Fitting a helical minibinder to a K Homology domain

A surface that mixes hydrocarbon with charge poses a double problem: a partner must cover the nonpolar groups while leaving the charged ones paired or in water. The site considered here, on a K Homology domain-containing protein from unclassified Candidatus Altiarchaeales, is such a surface, with aromatic and aliphatic side chains lying among arginines and lysines.

The target sequence is: MNYLKIPGERIAVLIGENGKTKRDIEEKTHTILVIEESVVTIDSEPENSFMELTAKDIVLAVGRGFNPVIAMNLLNENNILEIIQLNNFFHTKKSAARIKGRIIGREGRTKKFIQQITGCYISVYGKTVAIIGRYDDVHLAREAIDMLLSGSKHSSVYKFLERKRHEQMEDRRRAMAW

The starting binder, 68 residues long, is: SEALEEAMEKNEDQFDQAMAEAEKELEEAGNVTPDSLFAAFRKVYAPHKPKEDELDREKAEQEALEGQ

Computed backbone of the complex, before any changes:
């Protein structure tokens, strides 16, 4: 048995129209979601107890602003969820809005670029940035976001991403030569 | 300071607009990949300070001055 609390306004998204989203999660994870106000309890038969953690990550991802379809990518064991808490970077309401704006970028282009380069999904919601993707890709996306949180220019972040992609290609080539 | 912060925002706006235009061209051509996005980034960010206005670009395109 696992449980977590998510923002109340995300509960309706988790349940979905006519409960469809909730049932889809339950069916695909072999779990039961019991929802009371903002608290989600995740339970299963003993043989499926390992899927409770996957279901918990899916629910958490929905709570951090992901569309449930995107959150379902966590059913793939190669994908992980990482959450960056933004509280430590906010000194004022003005700086909080500015910092989140830098991560998203105008018309969402910065977030879109990072997603396209890394293959990750990124959600900026409330006081968190959540990332879904393969472990190495999530790490790369996390580093890009950390640079933005530290005040780096967007062009510097893009140059960093280009360098890291080159290094990954070099490492892959060396591994293949073995 | 406010003056420094304003100048930094203007530079980022210019970069952002140039990237938006380059990305739009890739989308219209159906050619959005990591490699094409980085190629677009390099064109926008060229080391010789490509943020200069179109007049400077037009002068640079007078390739007779930059010919071999």
């Amino acid at each position: 048995m696992n449980y977590l609390k998510i923002p109340g306004e995300r509960i309706a998204v988790l349940i979905g129209e006519n409960g469809k989203t909730k049932r889809d999660i339950e069916e695909k994870t072999h779990t039961i979601l019991v929802i009371e106000e903002s608290v989600v309890t995740i339970d299963s038969e003993p043989e499926n107890s390992f899927m409770e953690l996957t279901a918990k990550d899916i629910v958490l991802a929905v709570g951090r602003g992901f569309n449930p379809v995107i959150a379902m990518n966590l059913l793939n064991e190669n994908n992980i969820l990482e959450i960056i808490q933004l509280n430590n970077f906010f000194h004022t309401k003005k700086s909080a809005a500015r910092i989140k704006g830098r991560i998203i970028g105008r018309e969402g282009r910065t977030k879109k670029f990072i997603q396209q380069i890394t293959g990750c999904y990124i959600s900026v919601y409330g006081k968190t940035v959540a990332i879904i993707g393969r472990y190495d890709d999530v790490h790369l996306a996390r580093e890009a976001i950390d640079m933005l949180l530290s005040g780096s220019k967007h062009s510097s972040v893009y140059k960093f991403l280009e360098r890291k992609r080159h290094e990954q290609m070099e490492d892959r080539r060396r591994a293949m030569a073995w | 300071s406010e003056a420094l912060e304003e100048a930094m925002e203007k530079n980022e706006d210019q970069f952002d607009q140039a990237m938006a235009e380059a990305e739009k061209e890739l989308e219209e051509a159906g050619n959005v990949t990591p490699d094409s996005l980085f190629a677009a980034f390099r064109k926008v960010y060229a080391p010789h300070k490509p943020k200069e206005d179109e007049l400077d670009r037009e002068k640079a395109e007078q390739e007779a001055l930059e010919g071999q």

The binder meets the site with two helices, and each swap is judged against the working design, the best one so far. All structures and effects on binding are a prediction model's presumably reasonable guesses, not measurements.

The first design carries L37F, in the binder's second helix, and is predicted to bind more weakly. The leucine rests against target F113, Q116 and I117, whereas the phenylalanine variant cannot be placed reliably on the target. Both side chains are nonpolar, so the ring's size or shape is the likely difficulty.

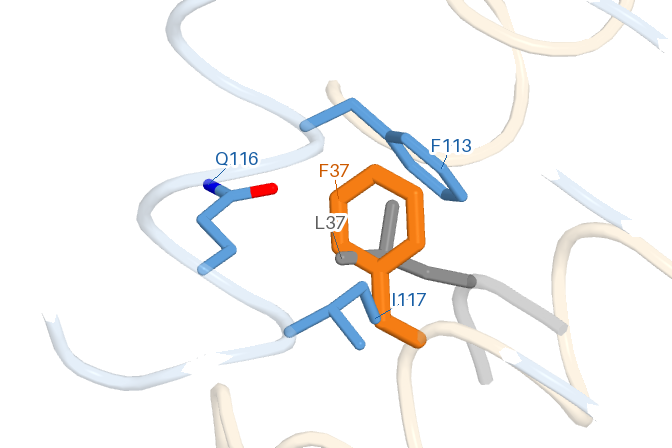
L37F beside target F113, Q116 and I117, with the old side chain gray, the new one orange and target residues blue. Throughout, dashed lines are the polar contacts of just the one model drawn; the text goes by what most predictions agree on, which may be fewer bonds.

With E5Q, early in the first helix, predicted binding is essentially unchanged. Neither glutamate nor glutamine keeps a lasting contact with the target, which probably explains why the charge matters little. The starting binder remains the working design.

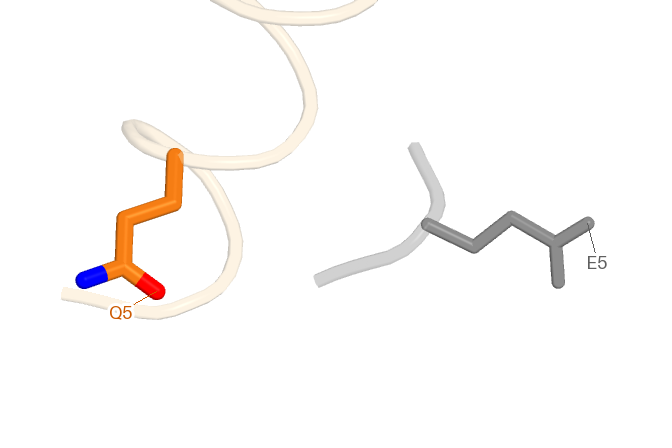
E5Q, with the old binder laid onto the new pose and no target residue near enough to draw.

The swap F15L, in the first helix, brings a predicted loss. The phenylalanine lies against target H154, S155 and Y158, and with leucine the binding arrangement becomes uncertain. Leucine keeps the hydrophobic character but lacks the broad, flat face that may suit these aromatic neighbours.

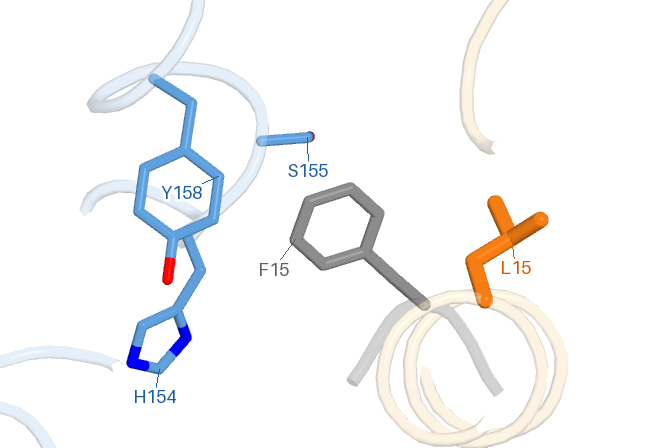
F15L with target H154, S155 and Y158.

Predicted affinity is far lower for L37D. The leucine's contacts with target F113, Q116 and I117 give way to a poorly defined complex. A carboxylate here would presumably have to shed water beside nonpolar groups without a compensating charge, a heavier penalty than that of the bulkier phenylalanine.

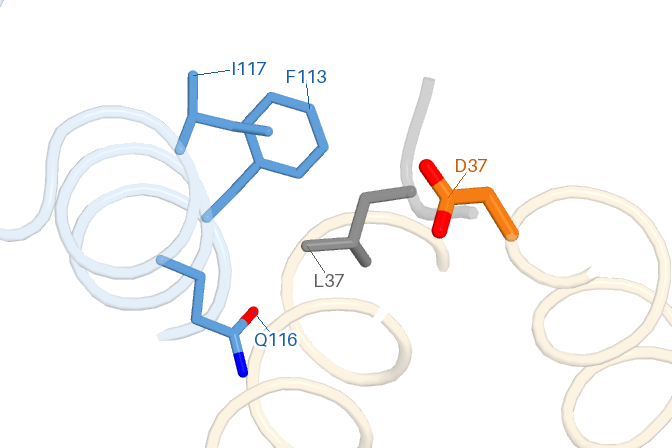
L37D laid onto the earlier pose, with target F113, Q116 and I117.

Next door, F38V is expected to make a weaker binder. F38 spans target F113, I117, L161, E162 and R165, while the valine variant finds no dependable placement. A short side chain that branches close to the backbone probably cannot reach across this patch.

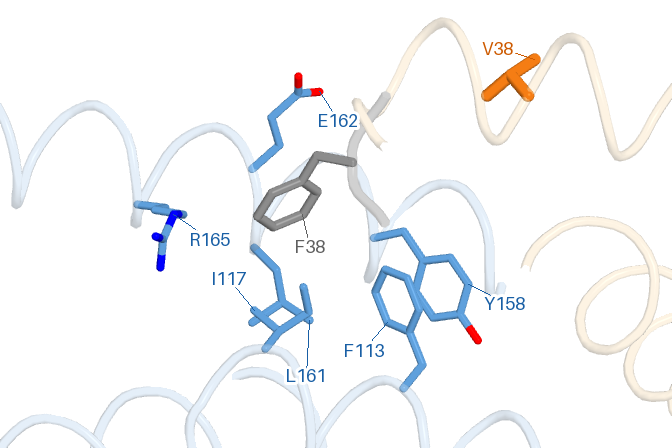
F38V laid onto the earlier pose, with target F113, I117, L161, E162 and R165.

In the first helix, E12Q reduces predicted binding. The glutamate forms a salt bridge with target R102 and a hydrogen bond with H154; with glutamine, the binder's position is in doubt. An amide of similar size can still hydrogen bond, so the missing charge is the likely cause.

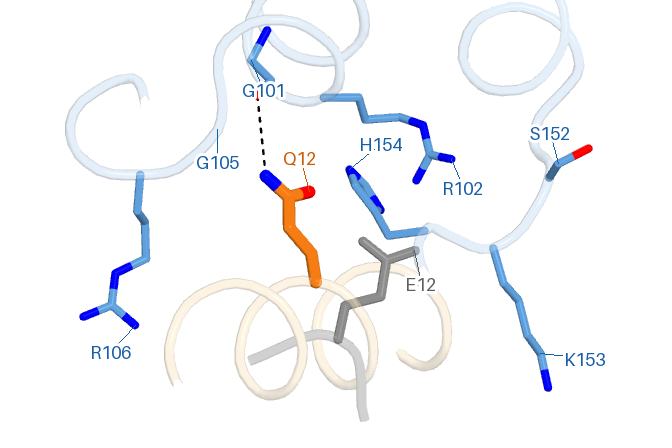
E12Q among target residues including R102, R106, K153 and H154.

E12F, at the same position, is predicted to bind more weakly, and again no trustworthy complex emerges. A phenyl ring can reproduce neither of the glutamate's polar links to target R102 and H154, and its nonpolar surface apparently does not compensate.

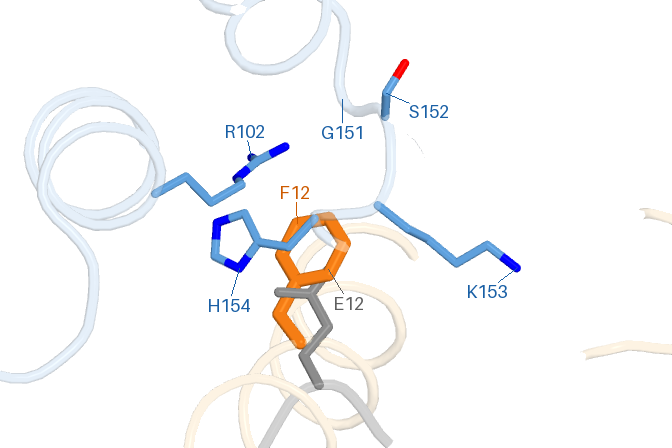
E12F with target R102, G151, S152, K153 and H154.

One turn along the helix, D16V gives a predicted gain. The aspartate only grazes target R106, whereas valine settles against H154, plausibly replacing an underused charge with useful nonpolar contact. Elsewhere, binder E12 gains a hydrogen bond to the H154 backbone, and binder M19 reaches target Y158. Target R106 loses its salbridge partner, binder D13, but gains a hydrogen bond from binder Q17. This becomes the working design.

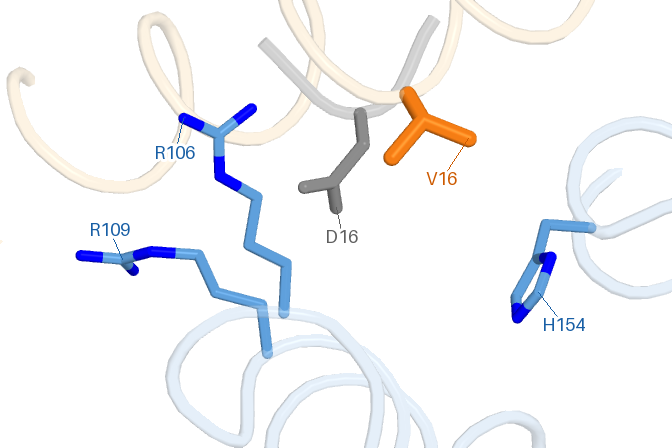
D16V with target R106, R109 and H154.

The design with E12D is predicted to bind more tightly. In the working design, E12 touches target K153 and hydrogen bonds to the H154 backbone. Aspartate keeps both contacts, forms a salt bridge with R102, and lies against H154 with a further hydrogen bond. Being one methylene shorter seems to put the same charge in a better place. Binder F41 also picks up contact with target S155, and D12 is carried forward with V16.

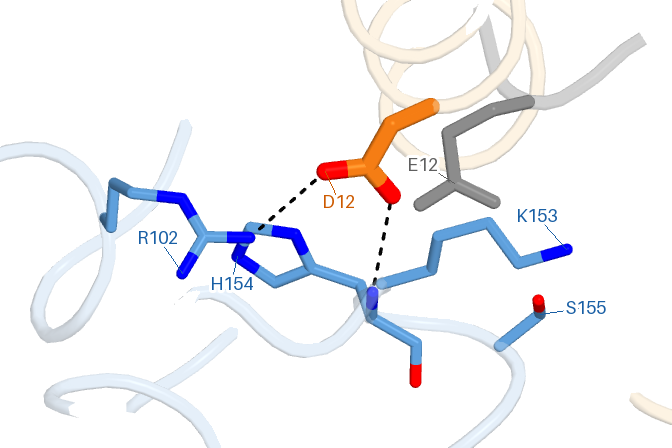
E12D with target R102, K153, H154 and S155.

Y45H, in the second helix, leaves predicted affinity about level and is not kept. Either ring sits against target S155, so the smaller one appears adequate. A salbridge between binder E52 and target K153 disappears at no evident cost.

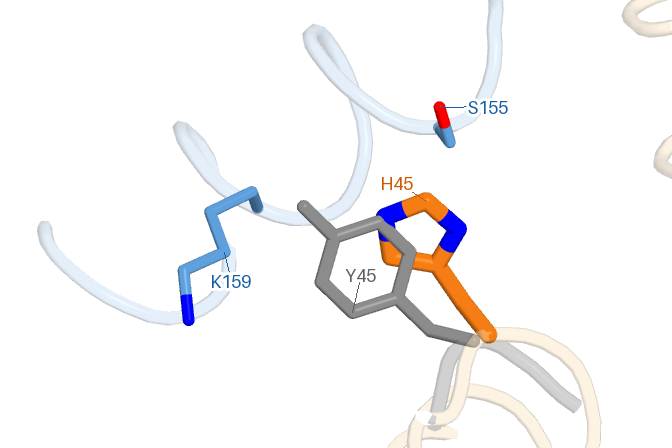
Y45H with target S155 and K159.

For F38L, predicted binding is about the same. Leucine retains contact with target I117, E162 and R165 but gives up F113 and L161. The salt bridges from binder D12 to target R102 and binder E52 to target K153 also go, as does binder F41's contact with S155. The contacts do not explain why these losses cost so little, though leucine may fill the space better than valine. The working design keeps F38.

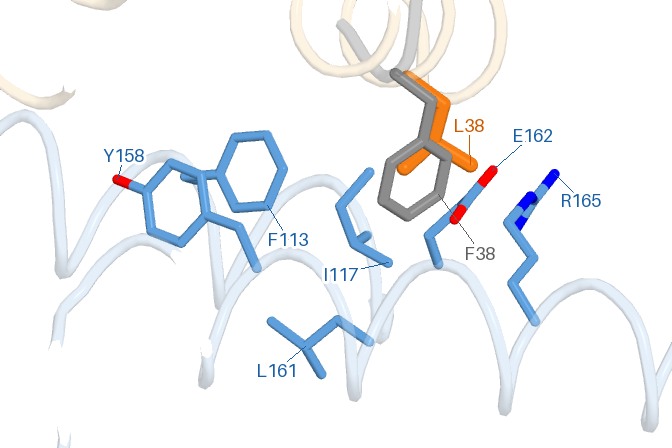
F38L with target F113, I117, L161, E162 and R165.

D12N produces a large predicted loss. The aspartate ties together target R102, K153 and H154, but with asparagine the model cannot settle on a bound arrangement. Since the two side chains are nearly the same shape, this points, as E12Q does, to a need for negative charge at this basic spot.

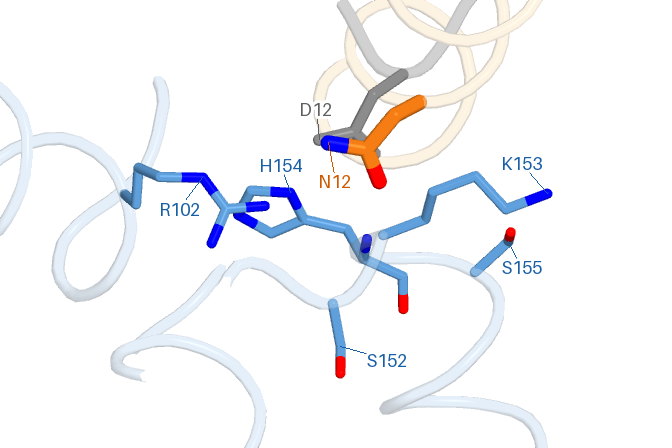
D12N laid onto the earlier pose, with target R102, K153 and H154.

Further along the second helix, E52G makes no appreciable difference to predicted binding. Glycine gives up the glutamate's salt bridge with target K153 and makes no stable contact of its own. That ion pair may be worth little more than the hydration it replaces. E52 stays.

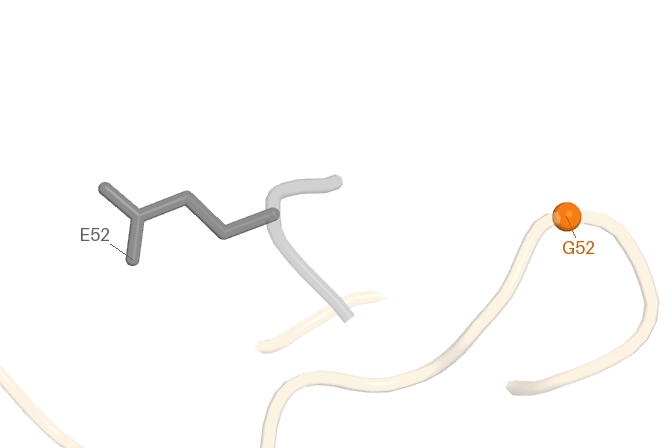
E52G, with the old binder laid onto the new pose and no target residue within drawing range.

The F38Y design is expected to be a much weaker binder. Tyrosine still meets target F113, I117, L161 and E162, and adds hydrogen bonds to the backbone at Y158 and E162. However, it loses R165, which also parts from its salt bridge with binder D35. The new bonds probably fail to repay the cost of fitting a hydroxyl into this largely nonpolar space.

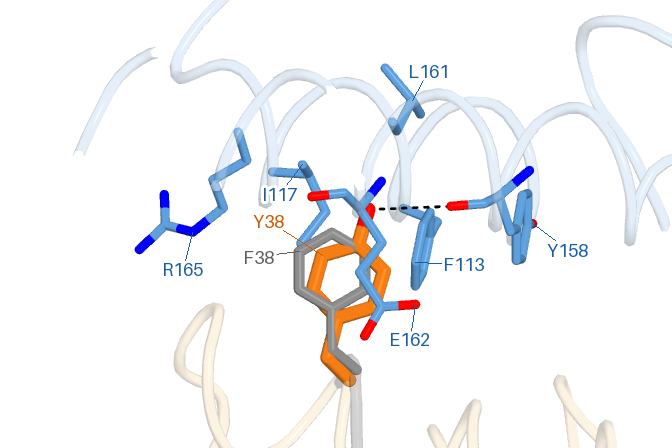
F38Y with target F113, I117, Y158, L161, E162 and R165.

With E27W, late in the first helix, predicted affinity is much higher. The glutamate's salt bridges with target R109 and K112 are replaced by an indole lying against R109. Binder E23 also loses its salt bridge to R109, while binder V32, in the loop, gains contact with target Q116. A broad, electron-rich ring is a good partner for arginine and may offer more here than ion pairs competing with water. W27 joins the working design.

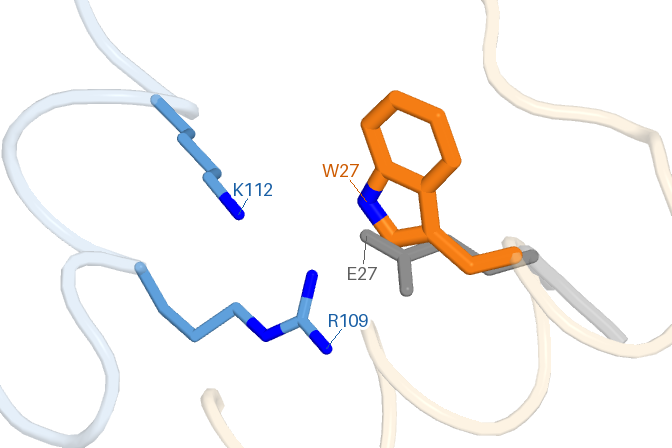
E27W with target R109 and K112.

F15T sharply reduces predicted binding. Without the ring that covers target H154, S155 and Y158, the complex has no well-defined geometry. Threonine is small, polar and less suited to a helix, and together with F15L it suggests that this position needs a large aromatic surface.

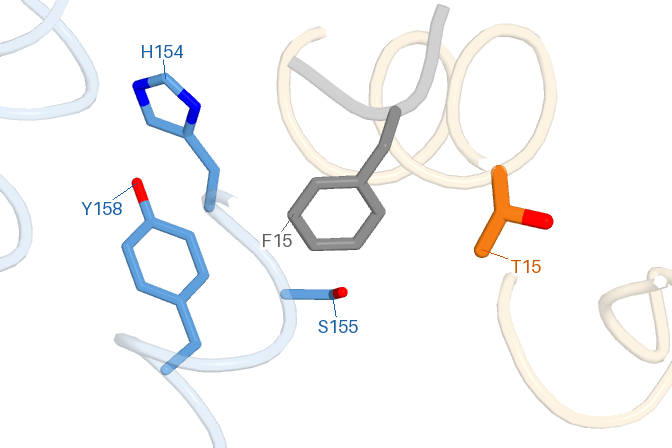
F15T laid onto the earlier pose, with target H154, S155 and Y158.

The swap F38I is predicted to weaken binding greatly. Of the phenylalanine's target partners, isoleucine keeps only I117 and E162. Binder F41 shifts from target S155 toward F113 and E162, binder L37 loses I117, and binder Y45 loses its hydrogen bond to K159. Leucine is tolerated here while valine is not, so branching next to the backbone may be the fault, although these swaps are made in different working designs.

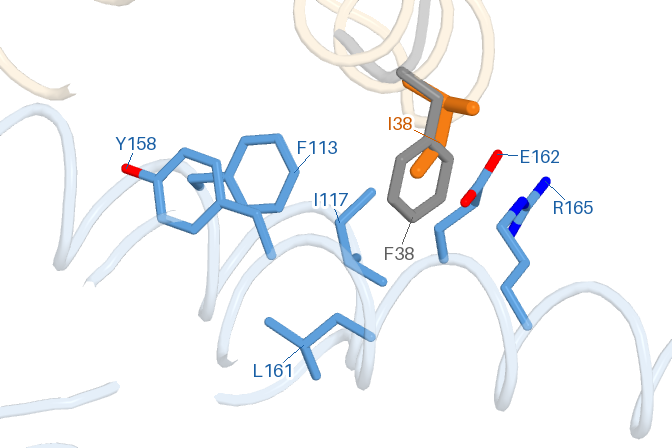
F38I with target F113, I117, L161, E162 and R165.

F41I, in the second helix, is predicted to bind far more weakly. The phenylalanine contacts target S155, Y158 and K159; isoleucine keeps the last two and trades S155 for F113 and E162. Binder F38 gains target H166, but binder D12 loses its salt bridge with R102, and binder Q17 and V32 no longer nestle against R106 and Q116, respectively. The ring may help to seat the whole binder.

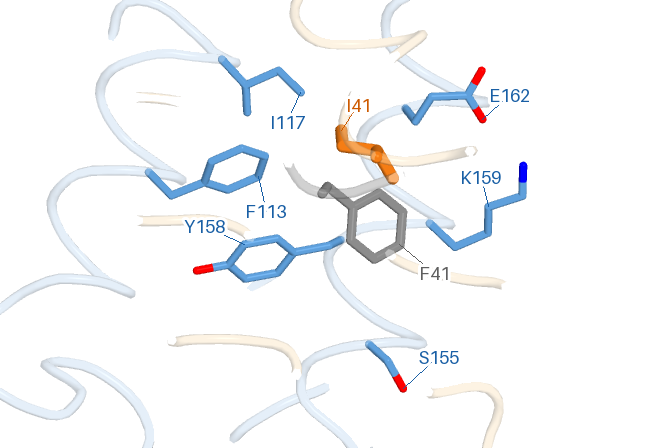
F41I with target F113, S155, Y158, K159 and E162.

The best design overall combines E12D, D16V and E27W. Its interface is modelled with confidence, and it is predicted to bind far more tightly than the starting binder.

Its sequence is: SEALEEAMEKNDDQFVQAMAEAEKELWEAGNVTPDSLFAAFRKVYAPHKPKEDELDREKAEQEALEGQ

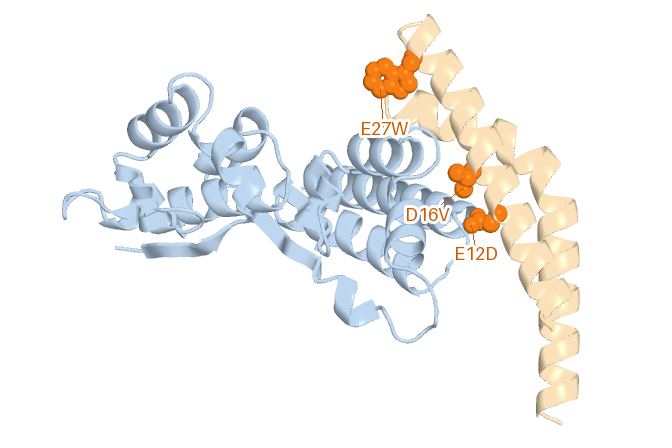
The final complex, with the target pale blue, the binder pale orange and the side chains changed by E12D, D16V and E27W as orange spheres.

The predictions favor a binder with a closely fitted nonpolar centre and a precisely placed negative charge. That charge belongs at binder position 12, facing target R102, K153 and H154, where aspartate does better than glutamate. Aromatic rings at binder positions 15 and 41 suit the surface around target S155 and Y158. Leucine at 37 and phenylalanine at 38 cover target F113 and I117, with leucine a tolerated alternative at 38. Valine at 16, against target H154, and tryptophan at 27, against target R109, are both preferred to acids, despite the basic residues nearby. Positions 5, 45 and 52 are indifferent to the one swap tried at each.

The same predictions argue against neutral residues at 12, smaller nonaromatic ones at 15 or 41, a charge or a larger ring at 37, and a hydroxyl or a branch next to the backbone at 38. On this target, they favor side chains matched in shape and chemistry to their own patch over a simple accumulation of salt bridges and hydrogen bonds.